# Shaping an antibody against Host factor-I protein

A tyrosine flanked by threonines marks the strand surface of our target, Host factor-I protein from Methanosarcinaceae. The site also takes in a glycine-containing turn and a helix bearing arginine, methionine and phenylalanine.

Target sequence: MASNGSDQRMQSFIVEHLLGQDVTVYCGGILTFRGNVKACSDGVLTLEITDGRYSHISVKEIITIQPDNS

Starting antibody Fv: VH: EVQLVQSGAEVKKPGSSVKVSCKASGGTISIYLTSWVRQAPGQGLEWMGGIIPVLERTNYAQKFQGRVTITADESTSTAYMELSSLRSEDTAVYYCARTGPGFDLAFGSWGQGTLVTVSS VL: NFMLTQPHSVSESPGKTVTISCTRSSGSIGSAYVYWYQQRPGSAPTTVIYRNSDRPSGVPDRFSGSIDSSSNSASLTISGLKTEDEADYYCQSFGTKDISYVFGGGTKLTVL

The predicted pose of the binder on its target:
């Protein structure tokens, strides 16, 4: 349901540029998530926090996502 | 670290527009939030808006909606802020600031500032 | 919409501790992160505290940040005060919907 142009651009950006990278994701307020980008499909970003543990973040809730490295 | 270098000071007449540039030296702007913050003489900091270039995502402070346009040229690693319908109250130093790796929305780098003077 | 209120000025002697308050007018101070910036005369601001209490690399540990829900405020505390700490300090936080940076009015710190 989240499909506006911004959500689709965010998903494409993540897949094209951030796959496999460690990132920090900000979702507003005090909601900050860190992990390795494993997948982003069907409006859901999957981050690996540790081996075998994952966070699933709705793309429409993402305000910024940035790599942890320069 | 990335260095943000801004264009030089400008003197403008009321009713005109100004466009300030902010070039990332030694880095890129494509994937980071670049914001514009202004400061009138003797006054505090005021956020105007920002852009994440590869996402084509801009946000504007409500006060400036309709008067400010923020753009970016990824090929030159340069962000721009254009403020239209200038008034004397727009006299200020205009800073660009960019988020850094590992930050949420904290600014990792600030430009040196650009003085814009609006006088008749 | 909300405002962040800071004292206009504070002063203290070298070696002592100063605390600069930042009070939020509406909504909870804890609903969004608070950031602190230092601005020396003639210079651009620099970030000294992010996410309420975190220090960027290069910021001395004598700078600390905290949140107090009972007074709906954030505080920047500078211990072991040095003359180089003389600067303007701004707190900043966010509204809840979109990216919207709200700055406090600023506090001039004088080290006497």
């Amino acid at each position: 349901m989240a499909s506006n142009g911004s959500d689709q651009r965010m998903q494409s950006f993540i897949v094209e540029h951030l796959l496999g990278q460690d990132v920090t994701v900000y979702c507003g307020g005090i909601l900050t998530f860190r992990g390795n980008v494993k997948a982003c499909s069907d409006g859901v970003l999957t981050l690996e926090i540790t081996d075998g543990r994952y966070s699933h973040i709705s793309v429409k809730e993402i305000i910024t996502i940035q790599p942890d490295n320069s | 670290e990335v260095q943000l270098v801004q264009s030089g000071a400008e003197v403008k007449k009321p009713g005109s527009s100004v466009k300030v540039s902010c070039k990332a030296s030694g880095g890129t702007i494509s994937i980071y939030l670049t914001s514009w913050v202004r400061q009138a003489p003797g006054q505090g900091l005021e956020w105007m808006g920002g852009i994440i270039p590869v996402l084509e995502r801009t946000n504007y402070a409500q006060k400036f909606q309709g008067r400010v346009t923020i753009t970016a040229d990824e090929s030159t690693s340069t962000a721009y802020m254009e403020l239209s319908s200038l008034r004397s109250e727009d006299t200020a130093v205009y800073y660009c600031a960019r988020t850094g790796p590992g930050f949420d929305l904290a600014f990792g780098s600030w430009g040196q500032g650009t003085l814009v003077t609006v006088s008749s | 919409n909300f405002m962040l209120t800071q004292p206009h000025s504070v002063s203290e002697s070298p070696g002592k501790t100063v605390t600069i308050s930042c009070t939020r007018s509406s909504g909870s101070i804890g609903s969004a992160y608070v950031y602190w910036y230092q601005q020396r005369p003639g210079s651009a601001p620099t970030t000294v505290i992010y996410r309420n209490s975190d220090r960027p690399s290069g910021v001395p540990d004598r700078f600390s940040g905290s949140i107090d829900s009972s007074s709906n405020s954030a505080s920047l505390t500078i211990s072991g005060l040095k003359t180089e700490d003389e600067a303007d300090y701004y707190c900043q936080s966010f509204g809840t919907k979109d990216i919207s940076y709200v700055f406090g009015g600023g506090t001039k710190l004088t080290v006497l």

Every structure and every effect on binding here is a computed estimate, presumably sensible but never measured. Binder residues are labelled heavy or light, and numbering runs sequentially along each chain, without an antibody numbering scheme. Each round makes substitutions in the best design so far, the incumbent.

## Heavy CDR-H2 and the target helix

Round 1 tries heavy E56D/R57M. Heavy E56 rests against target R9, and heavy R57 hydrogen-bonds to the backbone of target I63. In the prediction, the pair seems to hurt binding. Both new side chains only graze the target, plausibly because aspartate has less reach and the methionine side chain cannot donate a hydrogen bond. The starting design stays.

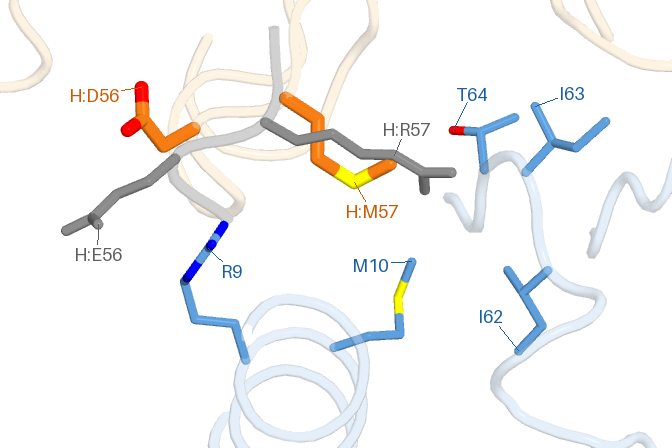
Heavy E56D/R57M near target R9, M10 and I63, with old side chains gray, new ones orange and target residues blue. In every panel, a dashed line is a polar contact in that particular model; the text counts only contacts that most of the models share.

Round 2 combines heavy R57E, at that same bond to target I63, with light A32W, where alanine touches target G29. With these substitutions, the binder is expected to bind far less tightly. No reliable pose emerges. Reversing the arginine's charge is a reasonable suspect, but this round cannot separate the two changes.

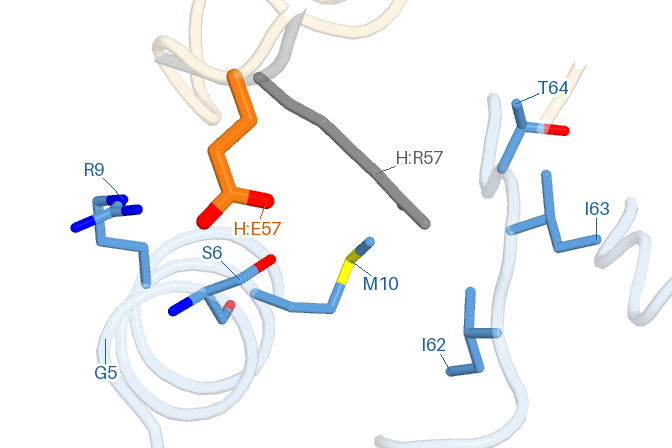
Heavy R57E, laid onto the earlier design's pose, near target S6, R9, M10 and I63.

## The helix and the glycine turn

Round 3 pairs heavy I31L with light A32W. The isoleucine lies against target F13 and P67, and the alanine against target G29. Following these substitutions, the design is predicted to bind more strongly, and it becomes the incumbent.

Leucine keeps the same partners, while tryptophan covers target G28 and G29. Elsewhere, light Y33 gains a hydrogen bond to target T32, and light K97 meets target I63. Glycines leave backbone exposed for a flat ring to lie on, although neither substitution can claim sole credit. The result also points to heavy R57E as the likelier problem in round 2.

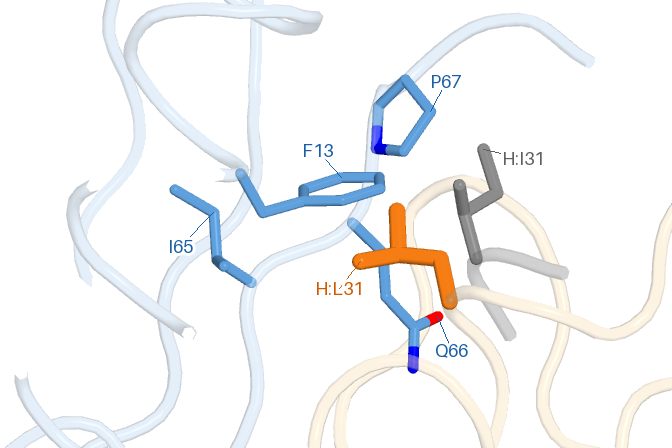
Heavy I31L beside target F13, I65, Q66 and P67.

Round 4 makes heavy L55Y/G102L. Heavy L55 touches target R9 and M10 and forms a backbone hydrogen bond to that arginine, while heavy G102 skims target T24, P67 and D68. Carrying both, the binder is predicted to attach far less firmly. It cannot be placed with confidence, so crowding by either larger side chain is only a guess.

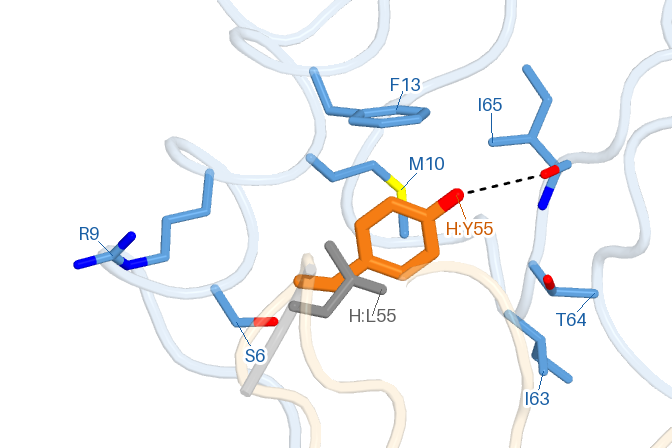
Heavy L55Y among target S6, R9, M10 and F13.

Round 5 joins heavy D104N to light Y33M. The aspartate lies against target Y26. The tyrosine contacts target Y26, I30 and T32, hydrogen-bonding to the I30 backbone and to T32. The pair leaves a much weaker predicted binder, with no trustworthy pose. Losing so well connected a tyrosine may be the larger cost.

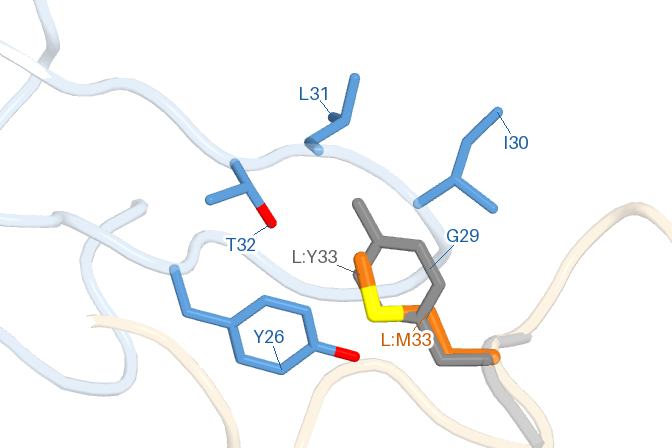
Light Y33M near target Y26, I30 and T32.

Round 6 makes light W32G alone, removing the ring that covers target G28 and G29. The predicted change in binding is a decrease. Glycine hardly reaches the turn, and both heavy D104 and light Y33 lose their packing against target Y26. This single substitution suggests that the tryptophan supplies useful surface and may steady nearby contacts.

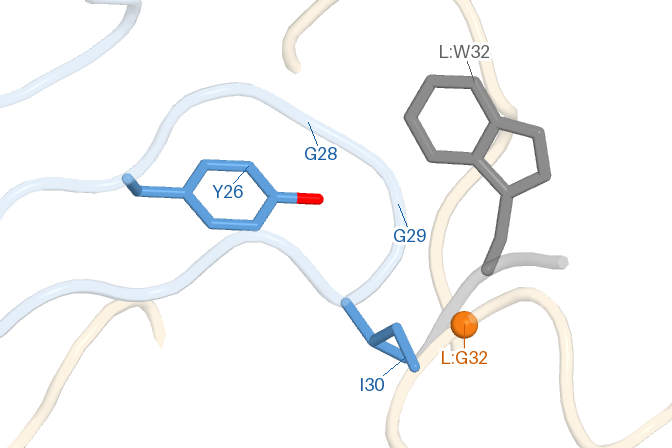
Light W32G beside target Y26, G28, G29 and I30.

Round 7 tries heavy L55M with light G30K. The leucine sits against target R9 and M10, and the glycine brushes target I30. In the model, the pair seems to matter little for binding, and the incumbent stays. Methionine keeps target M10 but loses R9, and lysine remains peripheral. A new backbone hydrogen bond from heavy F103 to target Q66 may offset the loss.

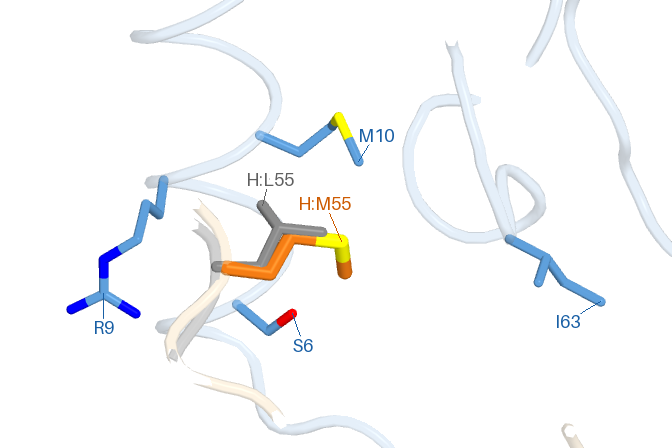
Heavy L55M near target S6, R9, M10 and I63.

Round 8 makes light Y33D, replacing the ring that contacts target Y26, I30 and T32. With this substitution, the binder is expected to bind far less tightly. There is no dependable pose to inspect, but a short, charged side chain probably cannot reproduce the tyrosine's packing or reach its hydrogen-bond partners.

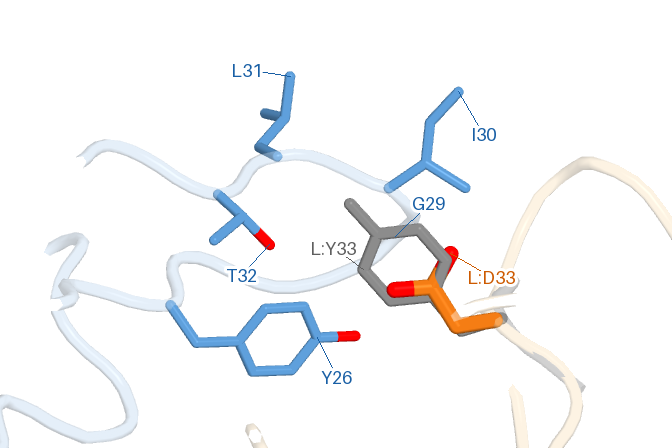
Light Y33D, laid onto the earlier design's pose, near target Y26, I30 and T32.

Round 9 combines heavy L55F and light Y33I, changing the leucine on target R9 and M10 and the tyrosine on target Y26, I30 and T32. Following these substitutions, the design is modelled as binding more weakly. Phenylalanine meets target M10 and I65, with a backbone hydrogen bond to target S6. Isoleucine only brushes the tyrosine's former partners, which may explain the decline. The round 3 design remains the incumbent.

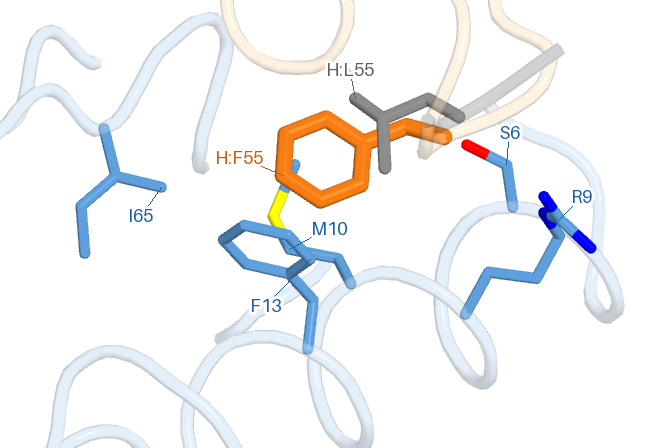
Heavy L55F among target S6, R9, M10, F13 and I65.

## The heavy loops and the strand surface

Round 10 makes heavy D104W, where aspartate touches target Y26. Carrying tryptophan, the binder is predicted to attach more firmly, and it becomes the incumbent.

The ring spans target T24, Y26 and T64, whose aromatic face and threonine methyl groups probably suit a broad, mostly nonpolar partner. Other contacts rearrange: heavy I29 reaches target F13 and H17, while heavy Y32 and T99 let go of target Q66. Even a single substitution can redistribute an interface.

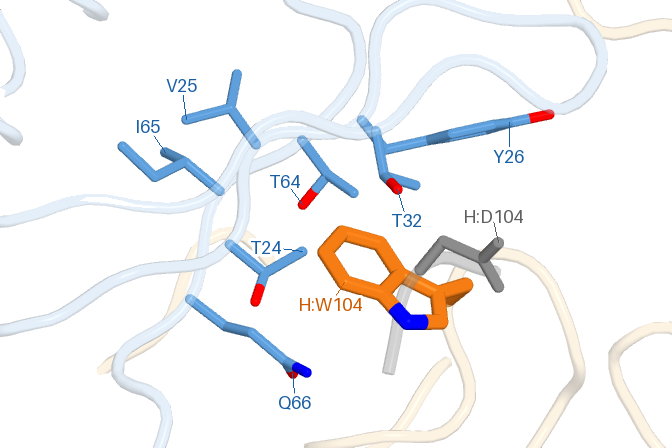
Heavy D104W beside target T24, Y26, T32, T64 and Q66.

Round 11 pairs heavy W104T with light W32G. The heavy tryptophan covers target T24, Y26 and T64, and the light one covers target G28 and G29. The substitutions leave a far weaker predicted binder. Threonine retains only target Y26, glycine scarcely meets the turn, and the pose shifts. Lost surface at both positions is the likely cause.

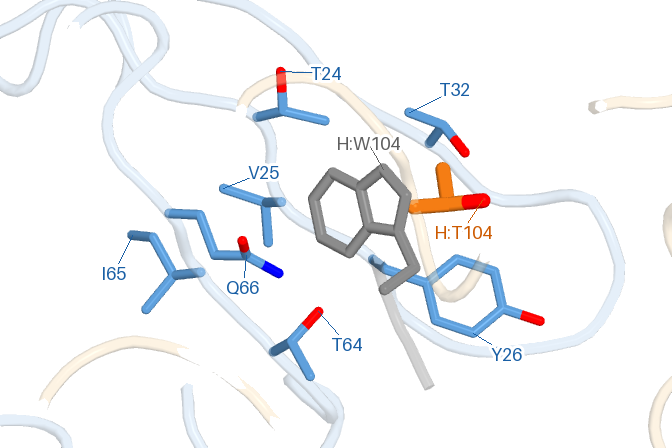
Heavy W104T beside target T24, Y26 and T64.

Round 12 makes heavy I29P/T99D. The isoleucine rests on target F13 and H17, while the threonine now has no stable contact. The computed change in binding is an increase, and both substitutions pass into the new incumbent.

Proline makes no lasting contact and aspartate only grazes target Q66, so their own contacts do not explain the gain. The effect may come through loop shape: heavy Y32 returns to target Q66, and heavy G100 gains a backbone hydrogen bond to it. Meanwhile, heavy L105 and light Y33 release target Y26.

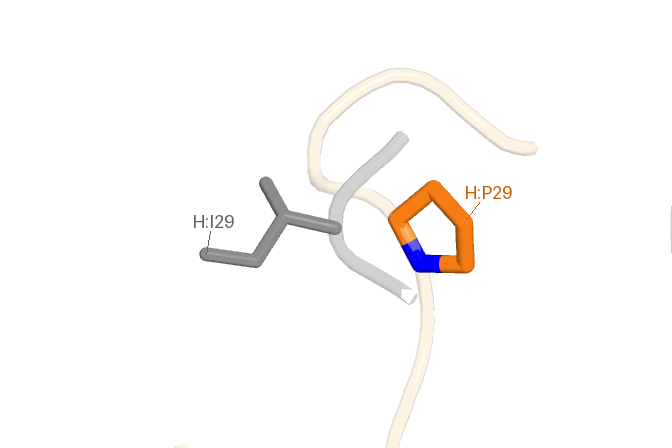
Heavy I29P, with the old binder laid onto the new pose and no target residue near enough to draw.

Round 13 tries heavy L31N with light Y33F. The leucine contacts target M10 and F13 and makes a backbone hydrogen bond to target T64, while the tyrosine lies on target I30. The pair seems to hurt predicted binding greatly. Asparagine keeps target F13 and bonds to the I65 backbone but loses M10, and phenylalanine touches target Y26 and I30. A polar amide in a greasy patch could be responsible, as could the missing tyrosine hydroxyl.

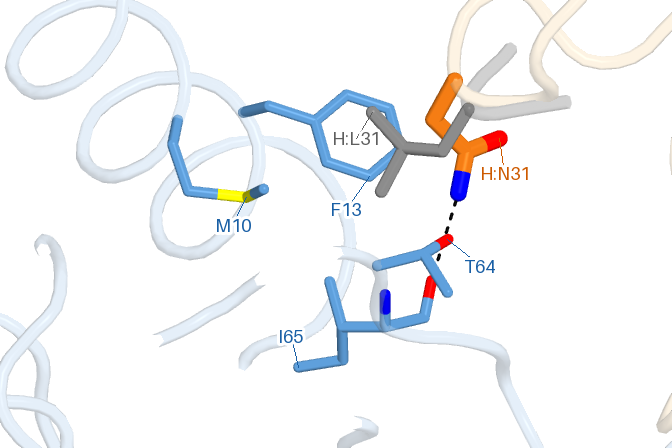
Heavy L31N among target M10, F13, T64 and I65.

Round 14 makes heavy E56D/W104T. The glutamate forms a salt bridge with target R9, and the tryptophan now covers target T24, Y26, T32, T64 and Q66. With this pair, the binder is expected to bind far less tightly. Aspartate preserves the salt bridge, whereas threonine holds only target Y26, making the missing ring the likelier cause.

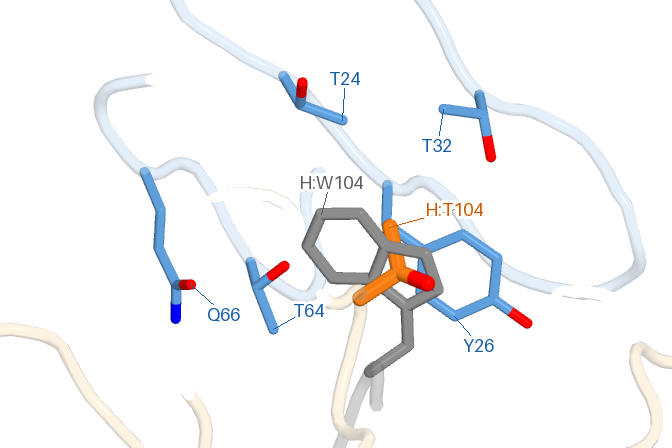
Heavy W104T near target T24, Y26, T32, T64 and Q66.

Round 15 makes heavy G100S, at the glycine whose backbone bonds to target Q66. Following this substitution, the design is predicted to bind more weakly. That bond disappears, as does the contact between heavy Y32 and target Q66. Glycine may permit a backbone shape or a close approach that serine disfavors.

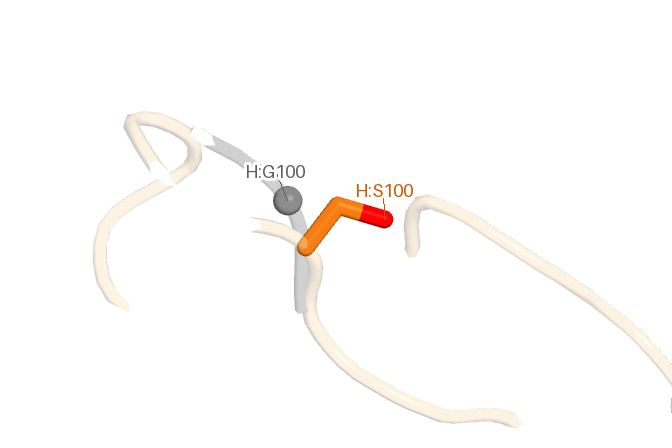
Heavy G100S, with no target residue near enough to draw.

Round 16 combines heavy W104V with light D98E. The tryptophan spans the strand surface around target Y26, and the aspartate has no persistent partner. Carrying both substitutions, the binder is predicted to attach far less firmly. Glutamate also finds no partner, valine reaches only target Y26, and heavy G100 loses its bond to target Q66. Since valine fares like threonine, nonpolar character without breadth appears insufficient here.

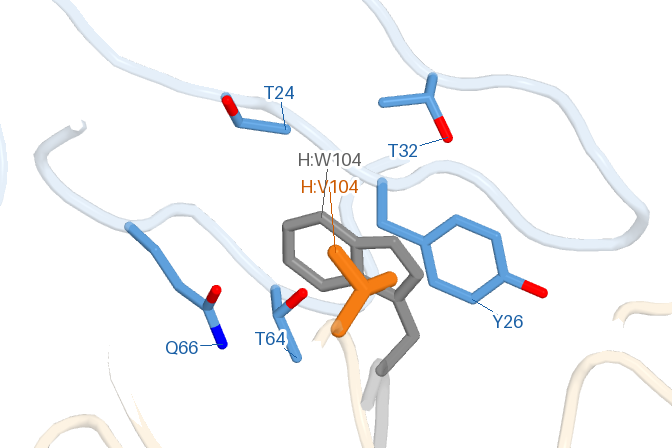
Heavy W104V near target T24, Y26, T32, T64 and Q66.

## The whole interface

The best design is the round 12 incumbent, carrying heavy I29P/I31L/T99D/D104W and light A32W. It is predicted to bind far better than the start, and its interface is modelled with confidence.

Final sequence: VH: EVQLVQSGAEVKKPGSSVKVSCKASGGTPSLYLTSWVRQAPGQGLEWMGGIIPVLERTNYAQKFQGRVTITADESTSTAYMELSSLRSEDTAVYYCARDGPGFWLAFGSWGQGTLVTVSS VL: NFMLTQPHSVSESPGKTVTISCTRSSGSIGSWYVYWYQQRPGSAPTTVIYRNSDRPSGVPDRFSGSIDSSSNSASLTISGLKTEDEADYYCQSFGTKDISYVFGGGTKLTVL

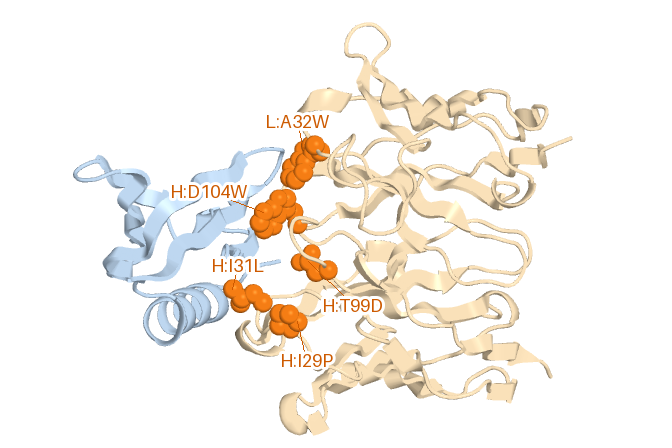
The final complex, with the target pale blue, the binder pale orange and side chains that differ from the start as orange spheres.

The predictions favor broad aromatic side chains on the target's strands and turn: tryptophan at heavy 104 over target Y26 and its neighboring threonines, tryptophan at light 32 over target G28 and G29, and tyrosine at light 33 beside target I30. They also favor glycine at heavy 100, bonding through its backbone to target Q66. Each of these preferences has support from a single substitution.

Along the helix, the evidence comes from paired changes and is less certain. It favors nonpolar side chains at heavy 31 and 55 around target M10 and F13, with methionine apparently tolerated at heavy 55. Complementary charges sit alongside, an acid at heavy 56 for target R9 and arginine at heavy 57 for target D7. Heavy P29 and D99 are supported only together.

The predictions argue against shrinking either tryptophan, replacing light Y33 or giving heavy G100 a side chain. More tentatively, they disfavor a polar residue at heavy 31, an acid at heavy 57, and added bulk at heavy 55 and 102 together.